The target is an ArsR family transcriptional regulator from Actinomycetota.

Target sequence: MAQASWTFLSNYGHVLVYLAKNPDARIRDIASAVGITERSAQGIIAELENAGYVAVKRIGRRNSYRVNPAKKFRHPVEADQSIAPLLKIFS

Starting minibinder: MEEALKFYEEYKGDEKFIKSIKKNLGKMKKFKKENGFLKAYKAGDEEKLKEIAFEFYDKYLQDDKDLNLLVDDDDNVYYFFMSSYYYQLSQ

In silico complex, binder last:
Amino acid sequence: MAQASWTFLSNYGHVLVYLAKNPDARIRDIASAVGITERSAQGIIAELENAGYVAVKRIGRRNSYRVNPAKKFRHPVEADQSIAPLLKIFS
Amino acid sequence: MEEALKFYEEYKGDEKFIKSIKKNLGKMKKFKKENGFLKAYKAGDEEKLKEIAFEFYDKYLQDDKDLNLLVDDDDNVYYFFMSSYYYQLSQ
Repeated sequence: MAQASWTFLSNYGHVLVYLAKNPDARIRDIASAVGITERSAQGIIAELENAGYVAVKRIGRRNSYRVNPAKKFRHPVEADQSIAPLLKIFS
Repeated sequence: MEEALKFYEEYKGDEKFIKSIKKNLGKMKKFKKENGFLKAYKAGDEEKLKEIAFEFYDKYLQDDKDLNLLVDDDDNVYYFFMSSYYYQLSQ
């Protein structure tokens, strides 16, 4: 439960680190943990997949996620660094 | 059935969610007529309603990668299908 008006990570970062620790999570679990709607989580996951940060495998009616730790951050301030250190911090 | 209605009520104002319903609405309407949906609905036969929803998913929705991010367990597959009926009633 956030008590501050802002946090260092965007919800994209929150979903990313959550999926790294919870590869078999349901969208309901992701939404609850991050504090967003399931539809918002759907949109974020789609964007992360399109950019190559997350791979999604469908098994029956369930999803399994894999975060690609070698992908690089996208913002100039973030330099040419992979996301692996970010994932490690919250492991 | 109460959870399916809550799901619809939560997302009925979401443009992308409604577009997903509209994209499949014609097929869903026909499938409901062909499979006794209304009879099962009036009887409160939730088990039959789920069977109809799962059959529709298996036949028509398996390859919808974006929708699959949201309908990632049996409950959400069922809730999405039921949302199409509640959407019909709202029109």

All structures and binding effects described here are predicted by computation, and none is measured in the laboratory.

## Trial 1: Positions 67 and 70

As a variant of the working design, which for now is the starting sequence, L67->K + L70->Y is predicted to be a much weaker binder. Both mutations lie in binder helix 5, where L67 grazes target Q42 and L70 rests against target E38 and Q42. The variant has no reliable binding pose. The added charge or the larger ring may be responsible, but this trial cannot separate them.

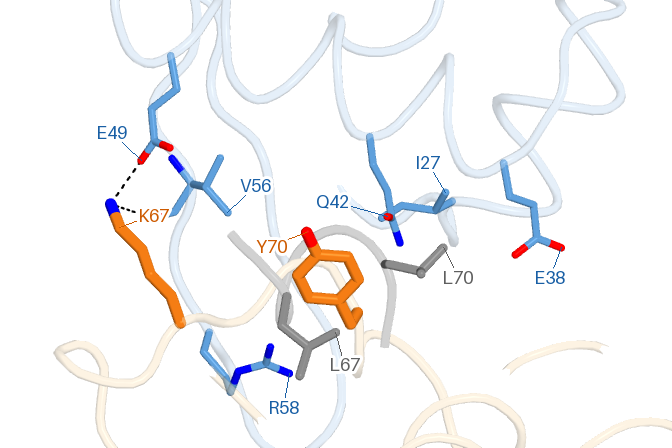
L67->K + L70->Y near target E38 and Q42, with old side chains in gray, new ones in orange and target residues in blue. In every panel, a dashed line is a polar contact in that particular model; some don't hold up in repeat predictions, and the text doesn't count them.

## Trial 2: Position 58

The modelled interface after D58->Y is far less stable. D58, in binder helix 4, forms a salt bridge with R61 in a target loop. Tyrosine is bulkier and has no negative charge to offer the arginine. No dependable pose emerges, which suggests that this charge pair helps to locate the binder.

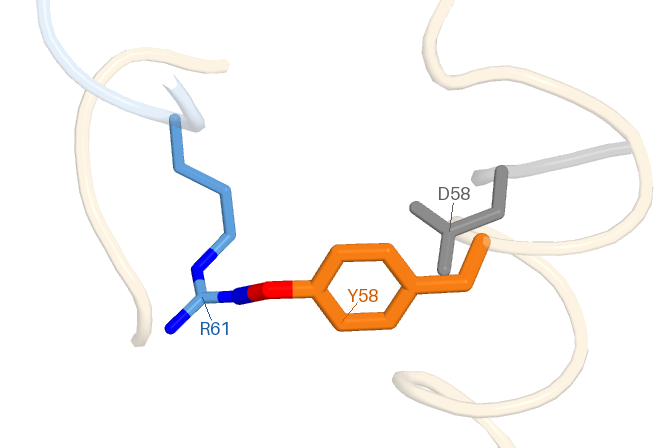
D58->Y beside target R61.

## Trial 3: Position 72

Following D72->Y, the target is predicted to be bound much worse than by the working design. D72 sits in the binder loop between helices 5 and 6. It lies against target R26 and I27, hydrogen bonds to the I27 backbone, and uses its own backbone to bond with target R62. Tyrosine leaves the pose uncertain, probably because a long ring cannot reproduce this close polar fit.

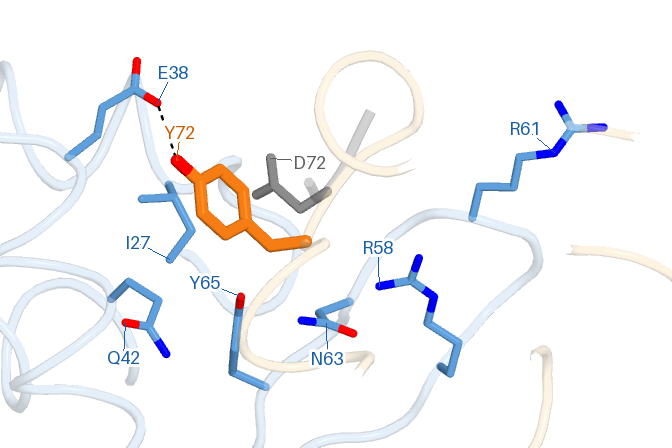
D72->Y with target I27, R58, R61 and N63.

## Trial 4: Position 10

In comparison to the working design, the binder carrying E10->W shows a large loss of predicted affinity. E10, in binder helix 1, only brushes target T37, and tryptophan finds no lasting contact. Binder L69 gains packing against target Q42. These small shifts do not explain so large a loss.

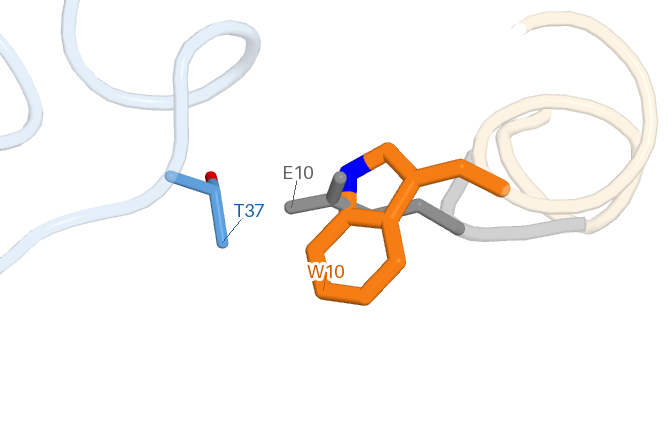
E10->W near target T37.

## Trial 5: Position 11

Y11->F in the binder is expected to raise affinity for the target. Y11, in helix 1, leans on target T37, E38 and R39, and hydrogen bonds to the E38 backbone. Phenylalanine keeps the packing on E38 and R39 but gives up the bond and the T37 contact. Binder L70 also loses touch with target E38.

The ring appears to be the useful part. A hydroxyl must shed water to enter an interface, and its hydrogen bond may not repay that cost here. This variant becomes the working design.

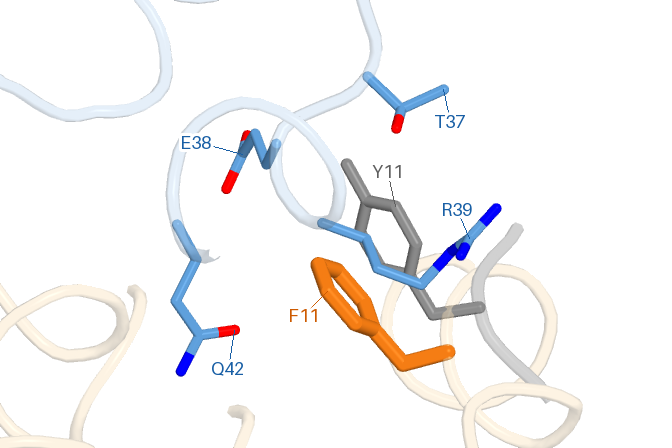
Y11->F among target T37, E38, R39 and Q42.

## Trial 6: Positions 38 and 76

As a variant of the working design, L38->E + N76->F is a far weaker binder in the predictions. Binder position 38, in helix 3, makes no consistent target contact with either side chain. In helix 6, N76 hydrogen bonds to target R28 and E38, whereas phenylalanine packs against them and target I27. Binder E10 gains bonds to the target backbone but comes close to the like charge of target E38.

Covering charged groups with a nonpolar ring could be costly. So could disturbing the binder's fold by replacing leucine with glutamate, so the cause stays open.

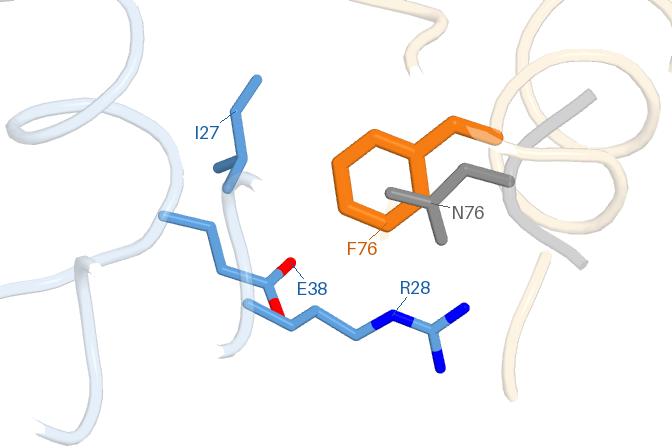
N76->F against target I27, R28 and E38.

## Trial 7: Positions 10 and 54

The interface after E10->D + F54->T is computed to be much less stable. The shorter D10 gains a hydrogen bond to the backbone of target R39. In binder helix 4, however, F54 packs against target R61, which threonine hardly reaches. Binder D66 and L70 also lose contacts with target Q42. An aromatic face is a good partner for arginine, so losing the ring is a plausible cause, though neither mutation is tested alone.

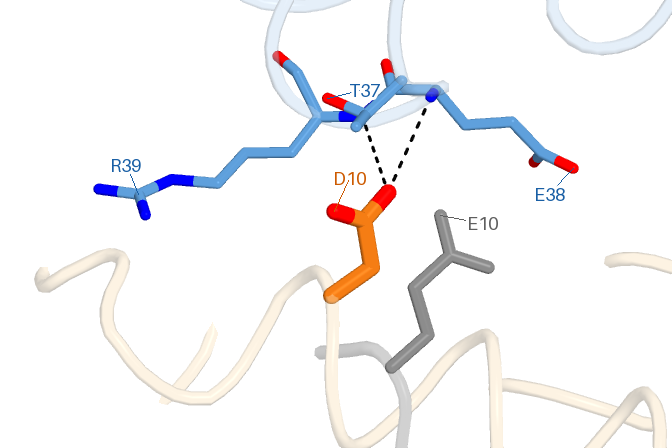
E10->D near target T37, E38 and R39.

## Trial 8: Position 72

Following D72->W, the target is expected to be bound far worse than by the working design. Like tyrosine, tryptophan yields no credible pose in place of the aspartate's contacts with target R26, I27 and R62. Both results suggest that this binder loop needs a compact hydrogen bond acceptor against the target backbone.

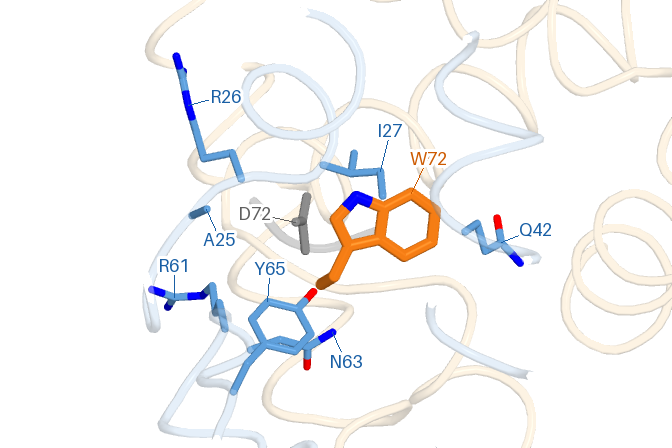
D72->W with target A25, R26, I27 and R61.

## Trial 9: Position 14

In comparison to the working design, the binder carrying D14->Y shows a loss of predicted affinity. D14, in the loop after binder helix 1, packs against target R39 and forms a salt bridge with it. Tyrosine retains the packing and trades the bridge for a hydrogen bond to target Q42. Elsewhere, binder K65 pairs with target E49, while binder N76 releases target R28 and E38. The larger side chain may shift how the binder sits.

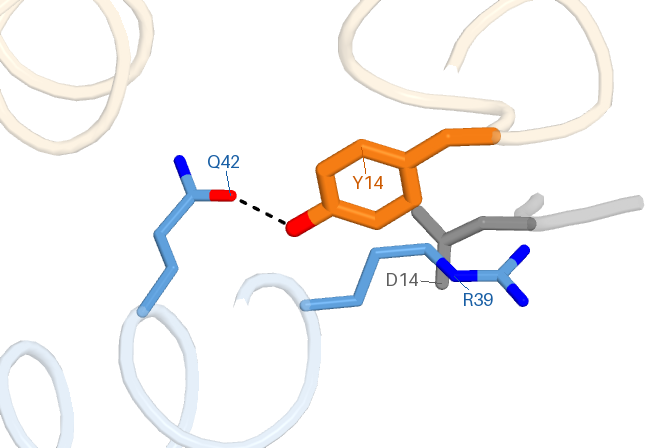
D14->Y beside target R39 and Q42.

## Trial 10: Position 70

L70->F in the binder is expected to leave affinity about where it is. In the working design, L70 touches target I27 and Q42, while phenylalanine touches only Q42. Binder E10 gains contacts with target E38 and R39, and binder D66 and N76 lose hydrogen bonds to the target. The changes seem to balance, so a ring is tolerated here, but the working design keeps its leucine.

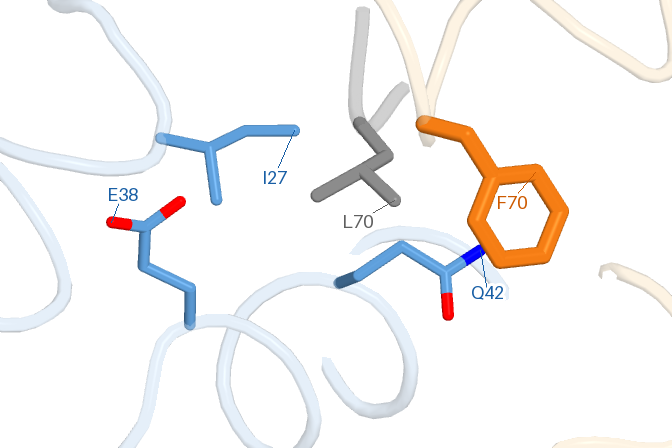
L70->F with target I27, E38 and Q42.

## Trial 11: Positions 58 and 69

As a variant of the working design, D58->Y + L69->K is modelled as a much weaker binder. It removes the salt bridge to target R61 and puts a charge where L69, in binder helix 5, meets the nonpolar target residues I45, A46 and V56. No trustworthy pose results. Because D58->Y alone did the same in trial 2, we learn little about the lysine.

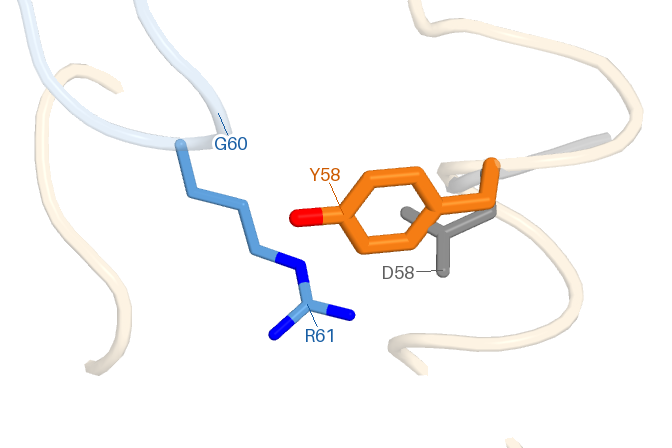
D58->Y near target G60 and R61, with the variant overlaid on the working design's pose.

## Trial 12: Positions 57 and 74

The predicted interface after Y57->Q + D74->A is far less stable. Y57, in binder helix 4, hydrogen bonds to target R58 and packs against target R61. D74, in helix 6, forms a salt bridge with that same R61. The variant has no well-defined pose, perhaps because this arginine loses a ring and a countercharge together.

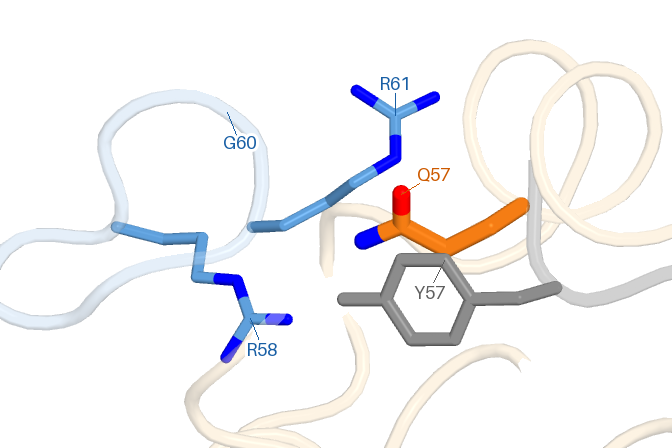
Y57->Q near target R58, G60 and R61.

## Trial 13: Position 57

Following Y57->V, the target is predicted to be bound about as well as by the working design. Valine keeps none of the tyrosine's contacts with target R58 and R61, and binder N68 also loses a hydrogen bond to R58. The tyrosine therefore appears dispensable. This points toward D74->A as the trouble in trial 12, although glutamine need not behave like valine. The working design retains Y57.

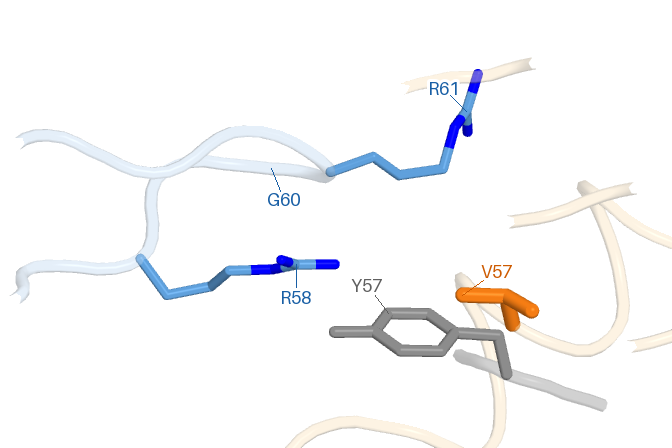
Y57->V with target R58, G60 and R61.

## Trial 14: Position 69

In comparison to the working design, the binder carrying L69->F shows a steep loss of computed affinity. L69 fits against I45 and A46 on a target helix and V56 on a target strand. Phenylalanine is also hydrophobic, yet it gives no convincing pose. Shape probably matters at this patch, where a broad, rigid ring may not fit as a branched side chain does.

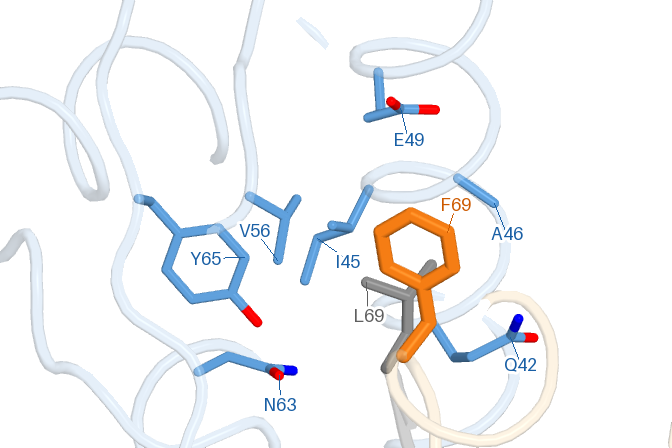
L69->F among target I45, A46 and V56.

## Trial 15: Position 68

N68->D in the binder is expected to lower affinity for the target. N68, in helix 5, bonds through its backbone to target R58 and N63, while its side chain packs against R58 and hydrogen bonds to it. Aspartate keeps the backbone bonds and packing and forms a salt bridge with R58. However, binder D66 and N76 lose hydrogen bonds to the target.

Similar losses were tolerated in trial 10, so they are an incomplete explanation. The salt bridge may not repay the cost of taking a charge out of water.

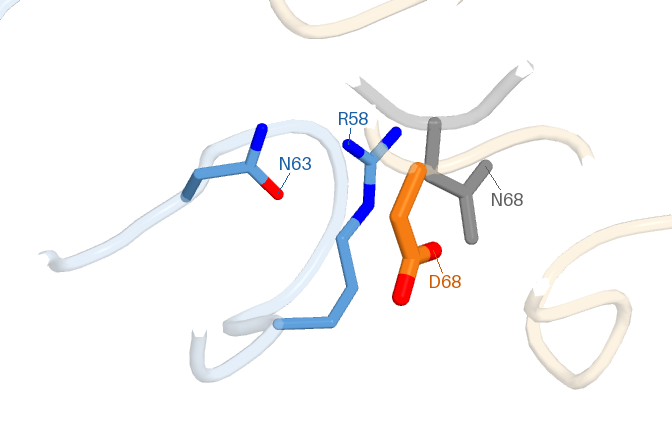
N68->D beside target R58 and N63.

## Trial 16: Position 14

As a variant of the working design, D14->S is predicted to be a stronger binder. Serine gives up the salt bridge and only skims target R39. Binder E10 now packs against R39 and hydrogen bonds to the backbone of target E38 and R39, while binder D66, L69 and N76 each lose some contact.

Both serine and tyrosine remove the bridge, with opposite outcomes, so size may matter more than charge here. A small residue could let helix 1 settle against the target. This variant becomes the working design.

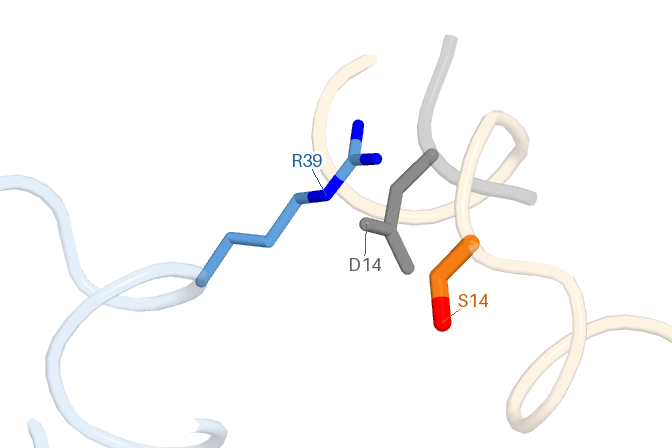
D14->S beside target R39.

## Trial 17: Positions 70 and 75

The modelled interface after L70->F + D75->E is more stable. Phenylalanine packs against target Q42 as leucine does, and E75, in binder helix 6, preserves the aspartate's salt bridge to target R28. The backbone of binder L69 gains a hydrogen bond to Q42.

The longer glutamate may reach R28 more comfortably. L70->F alone was neutral, but in a design that still had D14, so neither mutation can take sole credit. Both are carried forward.

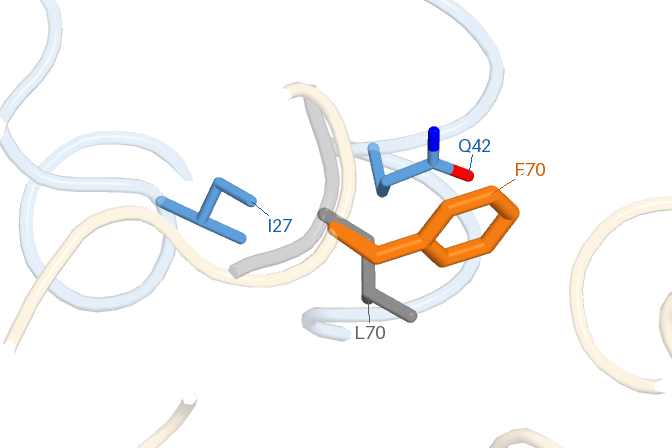
L70->F with target I27 and Q42.

## What the target wants

The best design carries Y11->F + D14->S + L70->F + D75->E. It has a confidently modelled interface and is predicted to bind far better than the starting design.

Final sequence: MEEALKFYEEFKGSEKFIKSIKKNLGKMKKFKKENGFLKAYKAGDEEKLKEIAFEFYDKYLQDDKDLNLFVDDDENVYYFFMSSYYYQLSQ

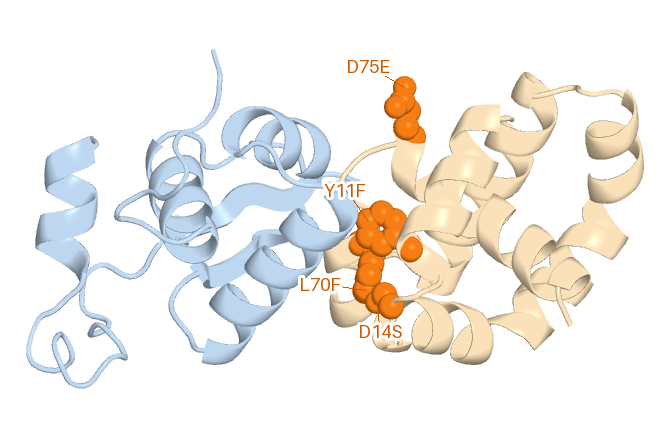
The final complex, with the target in pale blue, the binder in pale orange and side chains that differ from the start as orange spheres.

The predictions favor a binder that meets the target's arginines with well-placed acidic residues. Binder D58 and D74 pair with target R61, supported by the ring of F54, while binder D73 and E75 pair with target R28. Binder D72 fits against the backbone of target I27. Extra charge is not always helpful: at binder position 68, neutral asparagine is preferred to aspartate beside target R58.

Packing needs the appropriate shape. The predictions favor leucine at binder position 69 against target A46 and V56, and accept leucine or phenylalanine at 70 against target Q42. Near target E38 and R39, they favor glutamate at binder position 10, phenylalanine at 11 and a small serine at 14. Binder position 57 tolerates valine as well as tyrosine.

The clearest changes to avoid are the aromatic replacements tried at binder positions 10, 14, 58, 69 and 72, each of which lowers predicted affinity on its own.